# Substitutions in a nanobody against a DUF3630 protein

The site on this DUF3630 domain-containing protein from Alteromonadaceae posed a mixed chemical problem. Leucines, alanines, cysteines and a tryptophan lay among acidic side chains and loop backbone. A binder had to cover the nonpolar surface while compensating any polar groups it cut off from water.

Target sequence: MQQLTAEALKQQASRQDELILLAFPLPDTPARANQFANRLGVVLDAVPQPPEWGADRMQVIYSAGELRFLLCIEWLCDAMWLEPAGGAASNTDTLWQHISSK

Starting nanobody: DVQLVESGGGLVQAGGSLGLSCAASGTLSPIFREGWYRQAPGKQREMVATSTFRGRTDYADSAKGRFTISRDNAKNTVYLQMNSLKPEDTAVYYCNYLTPNRGGGLNDYWGQGTQVTVSS

A model of the two together, with the target as the first chain:
């Protein structure tokens, strides 16, 4: 299993509208999805909350100081992305700068 | 507000072909997934074909080899090419778009449907 790195994250991330799309293959088991979410927290120096699961989706909220953001995986759509998760300090520009600084 | 407008339905003889299209009007987020569904009177709505923005396609067994879903991103339009039509394909056909919503959710848009009738 390839471990997520800051370089890989920056290569696979692209901005579209108010989202940051991640071009990684989607994890194919819940355990691998949890591993990805935990590793993302390490790479981004961000603390994850427990994941929220739906039938074909997973969502994880992260905090990095004042920055809050959400990881979303939607298996029905073959989609994985990050988005800001509230507060004036949490916008797509700030999130993008945080990712880019690693 | 996004509205989906379907076209291309009609009456066709068995063995014939029809092309359906579904155009979106209004402001759009990226379309993550699109699909065609159909419903005959007294039956459940069923999936016919779906595709995702990353290129994965799925077809119902009844449609494989005869129907092709495609997308024109410049026009925000989704197509269903239907060949070798059978009377069993008679139904109202609906298009569906899934787009991202704030807070990690999806917007689920449906067209009003277009009738396809295949005569023997």
């Amino acid at each position: 299993m390839q471990q997520l790195t800051a370089e890989a994250l920056k290569q696979q991330a692209s901005r579209q509208d108010e989202l940051i799309l991640l071009a990684f293959p989607l994890p194919d088991t819940p355990a691998r999805a949890n591993q990805f979410a935990n590793r993302l927290g390490v790479v981004l120096d961000a603390v994850p909350q427990p994941p929220e699961w739906g039938a074909d989706r997973m969502q994880v909220i992260y905090s990095a100081g004042e920055l809050r953001f959400l990881l979303c995986i939607e298996w029905l759509c073959d989609a994985m992305w990050l988005e800001p998760a509230g507060g004036a300090a949490s916008n797509t520009d700030t999130l993008w700068q945080h990712i880019s600084s690693k | 507000d996004v509205q989906l407008v379907e076209s291309g339905g009609g009456l066709v003889q068995a063995g014939g072909s029809l092309g359906l299209s579904c155009a979106a009007s209004g402001t759009l987020s990226p379309i993550f997934r699109e699909g065609w569904y159909r419903q005959a009177p007294g039956k459940q709505r069923e999936m016919v074909a779906t595709s995702t923005f990353r290129g994965r396609t799925d077809y119902a067994d009844s449609a494989k080899g005869r129907f092709t879903i495609s997308r024109d991103n410049a026009k925000n339009t989704v197509y269903l090419q239907m060949n070798s039509l059978k009377p069993e394909d008679t139904a109202v056909y609906y298009c569906n778009y899934l787009t991202p919503n704030r807070g990690g959710g999806l917007n689920d848009y449906w067209g009003q449907g277009t009738q396809v009738t295949v005569s023997s």

All structures and effects described here came from computation, and none was measured experimentally. Residues were numbered sequentially along each chain, without an antibody numbering scheme. Every substitution was in the nanobody, and each variant was compared with the working design, the best one up to that point.

## 1. R33P and R54E

R33P in CDR1 and R54E in CDR2 were together predicted to be severely damaging, and neither was kept. R33 had rested against target L76 and C77 and hydrogen-bonded to the L76 backbone. R54 had hydrogen-bonded to the backbone of target A23 and F24 and formed a salt bridge with target D78. The variant could not be placed reliably, but glutamate would plausibly repel D78, and proline has no hydrogen bond donor.

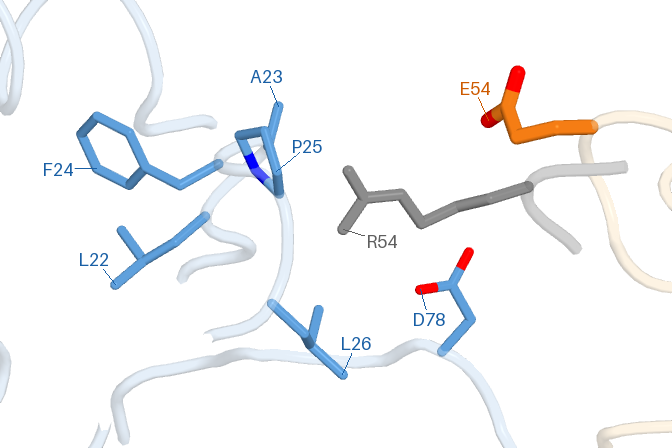
R54E, overlaid on the earlier design's pose near target A23, F24 and D78, with the old side chain gray, the new one orange and target residues blue. Dashes in these pictures mark polar contacts in a single prediction; some don't hold up in repeat predictions, and the text doesn't count them.

## 2. P30D and G105R

With P30D in CDR1 and G105R in CDR3, the variant scored above the starting nanobody and became the working design. D30 lay against target Q16, as proline had, but brought a negative charge close to target D17. G105 had grazed target R57 and Q59, whereas R105 found no stable partner. These contacts did not explain the gain.

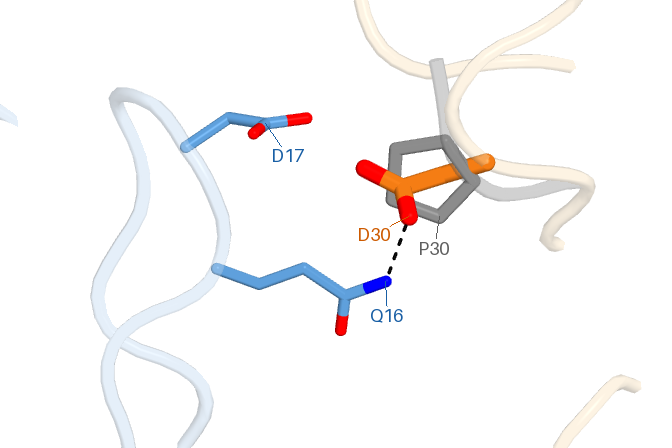
P30D beside target Q16 and D17.

## 3. L98T and P100T

The CDR3 substitutions L98T and P100T decreased predicted affinity and were dropped. L98 had packed against target C77, which the shorter threonine hardly reached. T100 preserved proline's contact with target L19. Reduced nonpolar cover over C77 was a possible cause, as was greater loop flexibility without the proline.

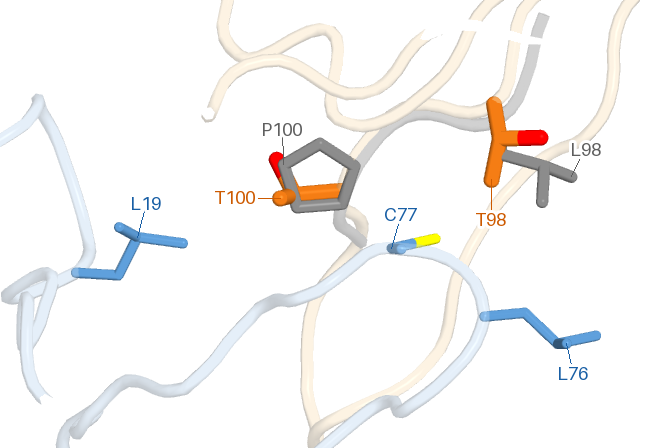
L98T and P100T with target L19, L76 and C77.

## 4. T52F and R102K

A variant carrying T52F in CDR2 and R102K in CDR3 was far less likely to bind, by the model, and was set aside. T52 had sat against target C77 and D78, and R102 had formed a salt bridge with target E18. No dependable binding geometry emerged. Since lysine retained the positive charge, crowding by the phenyl ring was an appealing explanation, but the two effects were not separated.

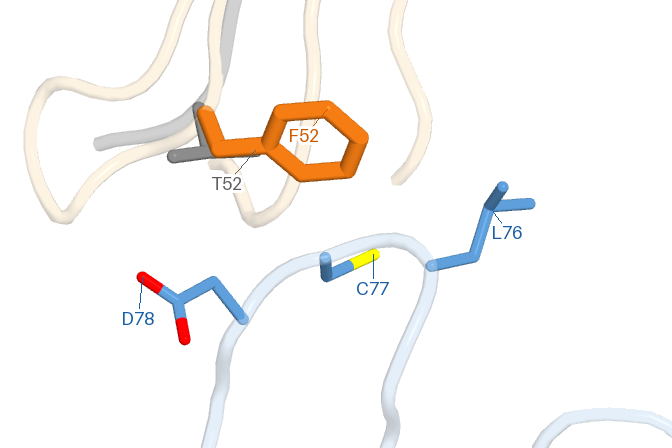
T52F, overlaid on the earlier pose, with target L76, C77 and D78.

## 5. F32W and G104F

Combining F32W in CDR1 with G104F in CDR3 gave a variant that scored below the working design, which was retained. W32 kept phenylalanine's contacts with target L21, C77, A79 and W81 and also reached L19. F104 lay along target R57, M58 and Q59 and kept glycine's backbone hydrogen bond to R57, but lost the one to target E83. The added packing may not have repaid that loss or the restriction of a flexible backbone.

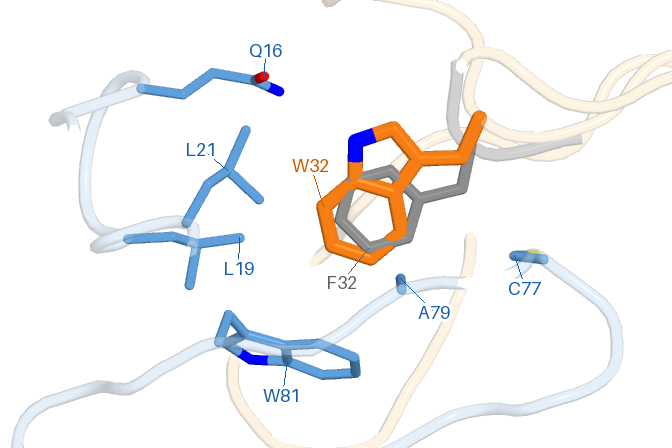
F32W among target L19, L21, C77, A79 and W81.

## 6. R54L and G103R

After R54L in CDR2 and G103R in CDR3, predicted affinity decreased sharply, and both were discarded. The modelled complex was too uncertain to read. Leucine, however, could not reproduce arginine's bonds to target D78 and the backbone of A23 and F24. G103 had hydrogen-bonded through its backbone to target E83, an arrangement that a large side chain may have disturbed.

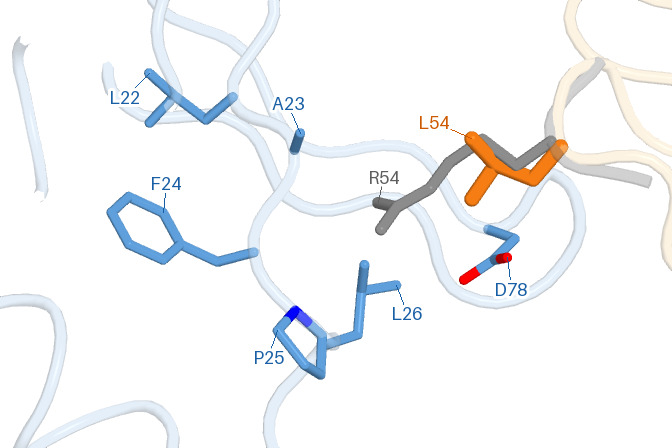
R54L, superimposed on the earlier pose, near target A23, F24 and D78.

## 7. D30L and F32A

The CDR1 pair D30L and F32A scored far below the working design and was not carried forward. L30 maintained the contact with target Q16. A32 reached only target C77, giving up the ring's contacts with L21, A79 and W81. Nanobody R54 also lost its salt bridge to target D78 and its bond to the A23 backbone, although new hydrogen bonds appeared elsewhere. Uncovering the hydrophobic patch seemed the likeliest cause.

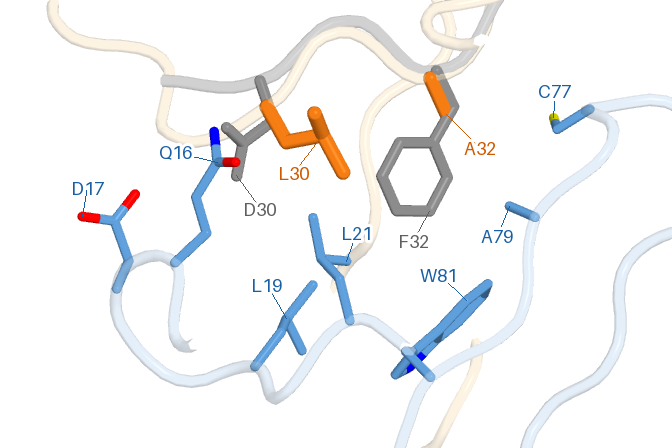
D30L and F32A with target Q16, L21, C77, A79 and W81.

## 8. R102K and L106A

R102K and L106A, both in CDR3, were predicted to be strongly damaging, so the working design stood. R102 had paired with target E18, and L106 had leaned on target E74. The variant gave no trustworthy structure of the complex. Alanine may have been too short to reach E74, and lysine may have substituted poorly for arginine's broad, flat charged group.

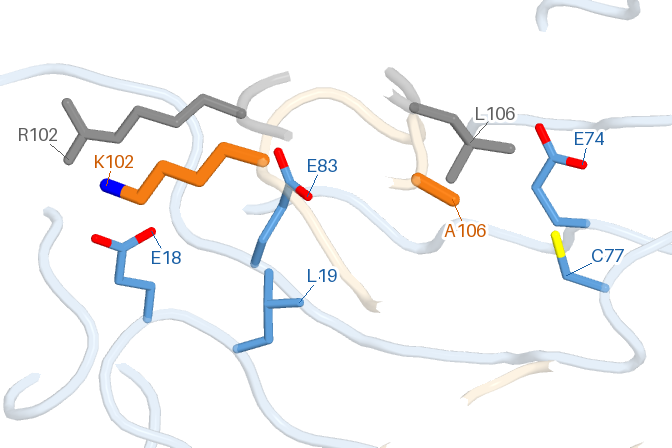
R102K and L106A with target E18, E74 and C77.

## 9. F53W and L106Y

F53W in CDR2 with L106Y in CDR3 made the nanobody much less likely to bind, by the model, and neither was adopted. W53 kept the contact with target A79, added L21 and hydrogen-bonded to the D78 backbone. Y106, unlike leucine, only brushed target E74, and nanobody R33 lost its bond to the target L76 backbone. The larger rings may have shifted the fit at a cost that outweighed the local gains.

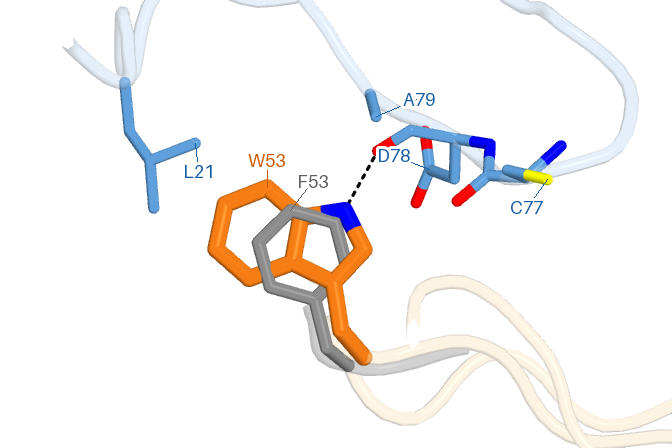
F53W beside target L21, D78 and A79.

## 10. D30F and L106I

D30F in CDR1 and L106I in CDR3 were jointly predicted to be advantageous, and this variant became the working design. F30 kept the contact with target Q16, extended to L21 and removed the like charge beside target D17. Nanobody F32 exchanged its contact with target L21 for one with L19, while I106 met target E74 as leucine had. Broader hydrophobic cover and less repulsion were plausible reasons, although neither substitution was tested alone.

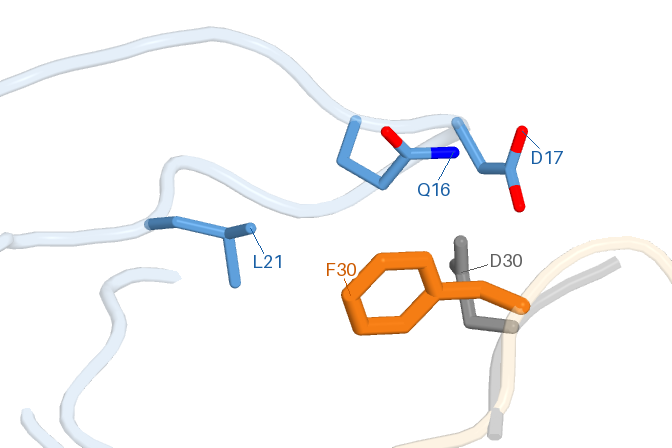
D30F with target Q16, D17 and L21.

## 11. R54P and R102M

The variant with R54P in CDR2 and R102M in CDR3 scored far below the working design and was dropped. Its position on the target was unresolved. In the working design, R102 now only skimmed target E83, whereas R54 still held target D78 and the backbone of A23 and F24. Losing that polar network seemed the more probable cause, perhaps compounded by proline's constraint on the loop.

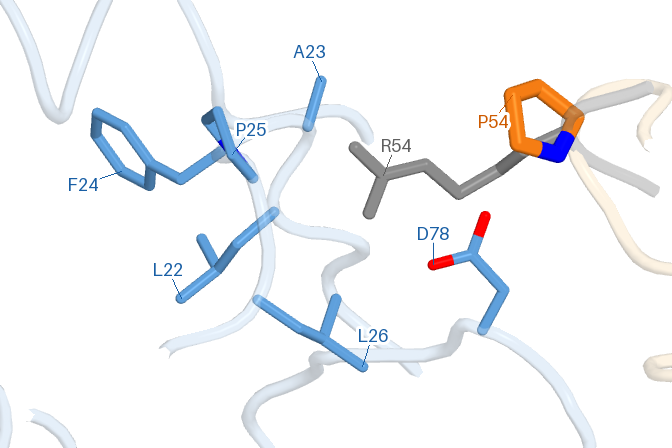
R54P, placed on the earlier pose, near target A23, F24 and D78.

## 12. G103P and R105H

With G103P and R105H in CDR3, predicted affinity decreased, and neither was retained. P103 lost glycine's backbone hydrogen bond to target E83 and made only glancing contact with L70, E83 and P84. Position 105 stayed marginally in touch with target R57, and nanobody G104 gained a backbone bond to target Q59. Proline lacks a backbone NH, which probably accounted for the missing bond and may have driven the decline.

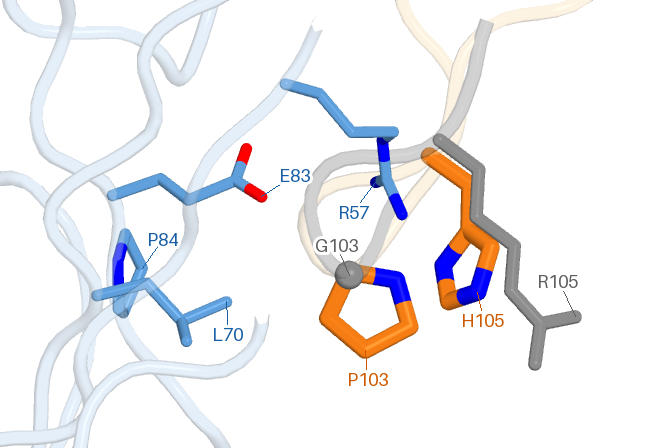
G103P and R105H with target R57, L70, E83 and P84.

## 13. F30R and R54F

F30R in CDR1 and R54F in CDR2 were predicted to be highly damaging as a pair and were discarded. No convincing complex was obtained. The exchange put a charge where F30 had covered target Q16 and L21, and a nonpolar ring where R54 had bonded to target A23, F24 and D78. Overall composition was unchanged, which suggested that the placement of each kind of chemistry mattered.

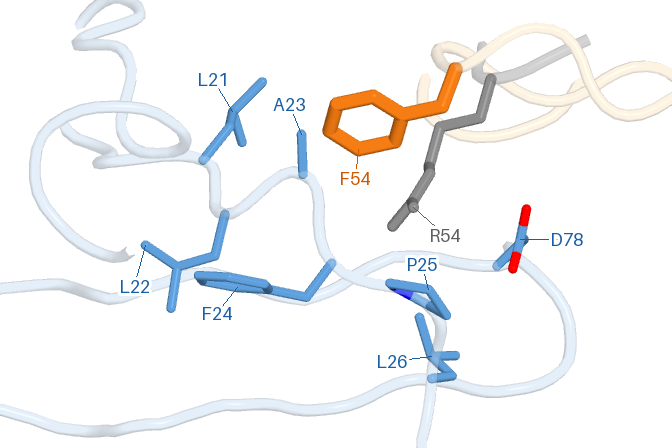
R54F near target A23, F24 and D78.

## 14. P100R and N101S

The CDR3 substitutions P100R and N101S left the nanobody less likely to bind, by the model, and were not kept. R100 preserved the contact with target L19 and added salt bridges to target E18 and E83. S101, like asparagine, scarcely met E83, and nanobody F53 gained contact with target L21. The contacts did not account for the decline, though exposed salt bridges often contribute little and proline may have helped shape the loop.

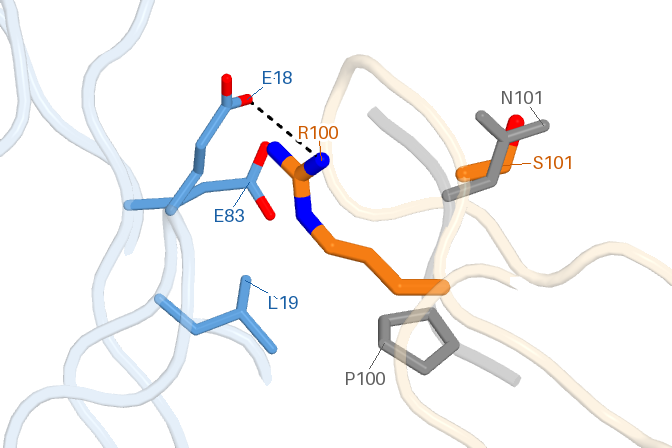
P100R and N101S with target E18, L19 and E83.

## 15. R33Y and P100I

Pairing R33Y in CDR1 with P100I in CDR3 greatly decreased predicted affinity, leaving the working design unchanged. By this stage R33 simply rested against target C77, and P100 against target L19. The variant had no reliable placement from which to read new contacts. A rigid ring at position 33 or a loop without its proline could each have spoiled the fit.

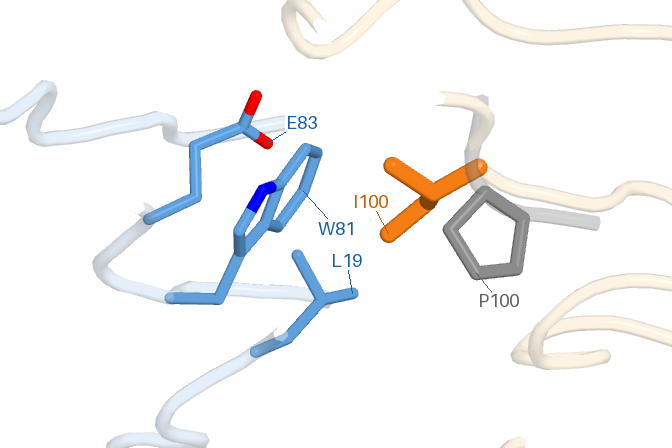
P100I, overlaid on the earlier pose, with target L19, W81 and E83.

## 16. R33I and R54I

With R33I in CDR1 and R54I in CDR2, the variant scored far below the working design and was set aside. Its binding mode remained uncertain. Short, branched isoleucine may not have matched the reach of R33 toward target C77, and it could not supply the polar bonds from R54 to target A23, F24 and D78.

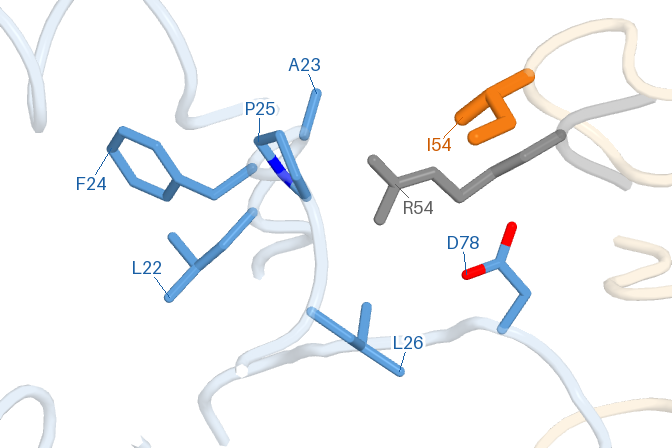
R54I, superimposed on the earlier pose, near target A23, F24 and D78.

## The final design and what the predictions favored

Variant 10 was the best overall. It differed from the starting nanobody by P30F, G105R and L106I, had a confidently modelled interface, and scored far above the start.

Final sequence: DVQLVESGGGLVQAGGSLGLSCAASGTLSFIFREGWYRQAPGKQREMVATSTFRGRTDYADSAKGRFTISRDNAKNTVYLQMNSLKPEDTAVYYCNYLTPNRGGRINDYWGQGTQVTVSS

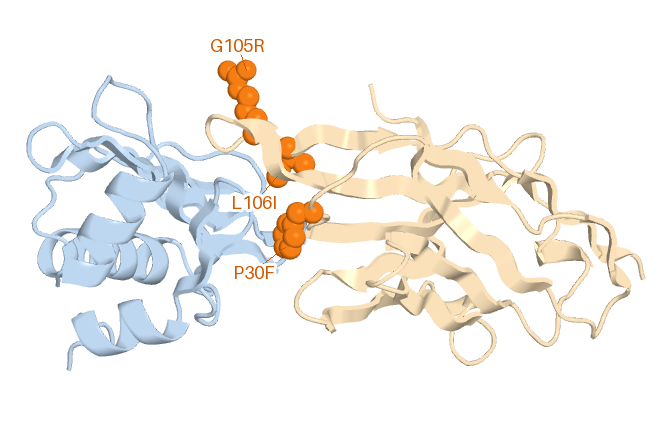
The whole final complex, with the target pale blue, the nanobody pale orange and side chains that differ from the start as orange spheres.

The predictions favored aromatic cover from CDR1, with F30 over target Q16 and L21 and F32 over target L19, C77, A79 and W81. In CDR2 they favored arginine at position 54, able to engage both target D78 and the backbone of A23 and F24. Every variant replacing nanobody R54, R33 or R102 fared far worse, although the final contacts offered little explanation for R102. Because substitutions always came in pairs, these preferences for individual positions remained inferences.

Around target C77, D78 and A79, the preferred nanobody residues were R33, a small T52, F53 and a nonpolar L98. CDR3 did best with proline at 100 against target L19, glycines at 103 and 104 offering backbone hydrogen bonds to target E83, and isoleucine at 106 against target E74. The predictions argued against shrinking F32 or L98, removing the charge and hydrogen bond donors at 54, and replacing that CDR3 proline or those glycines. They also disfavored bulkier rings at 32, 52, 53, 104 and 106, even where such rings added contacts.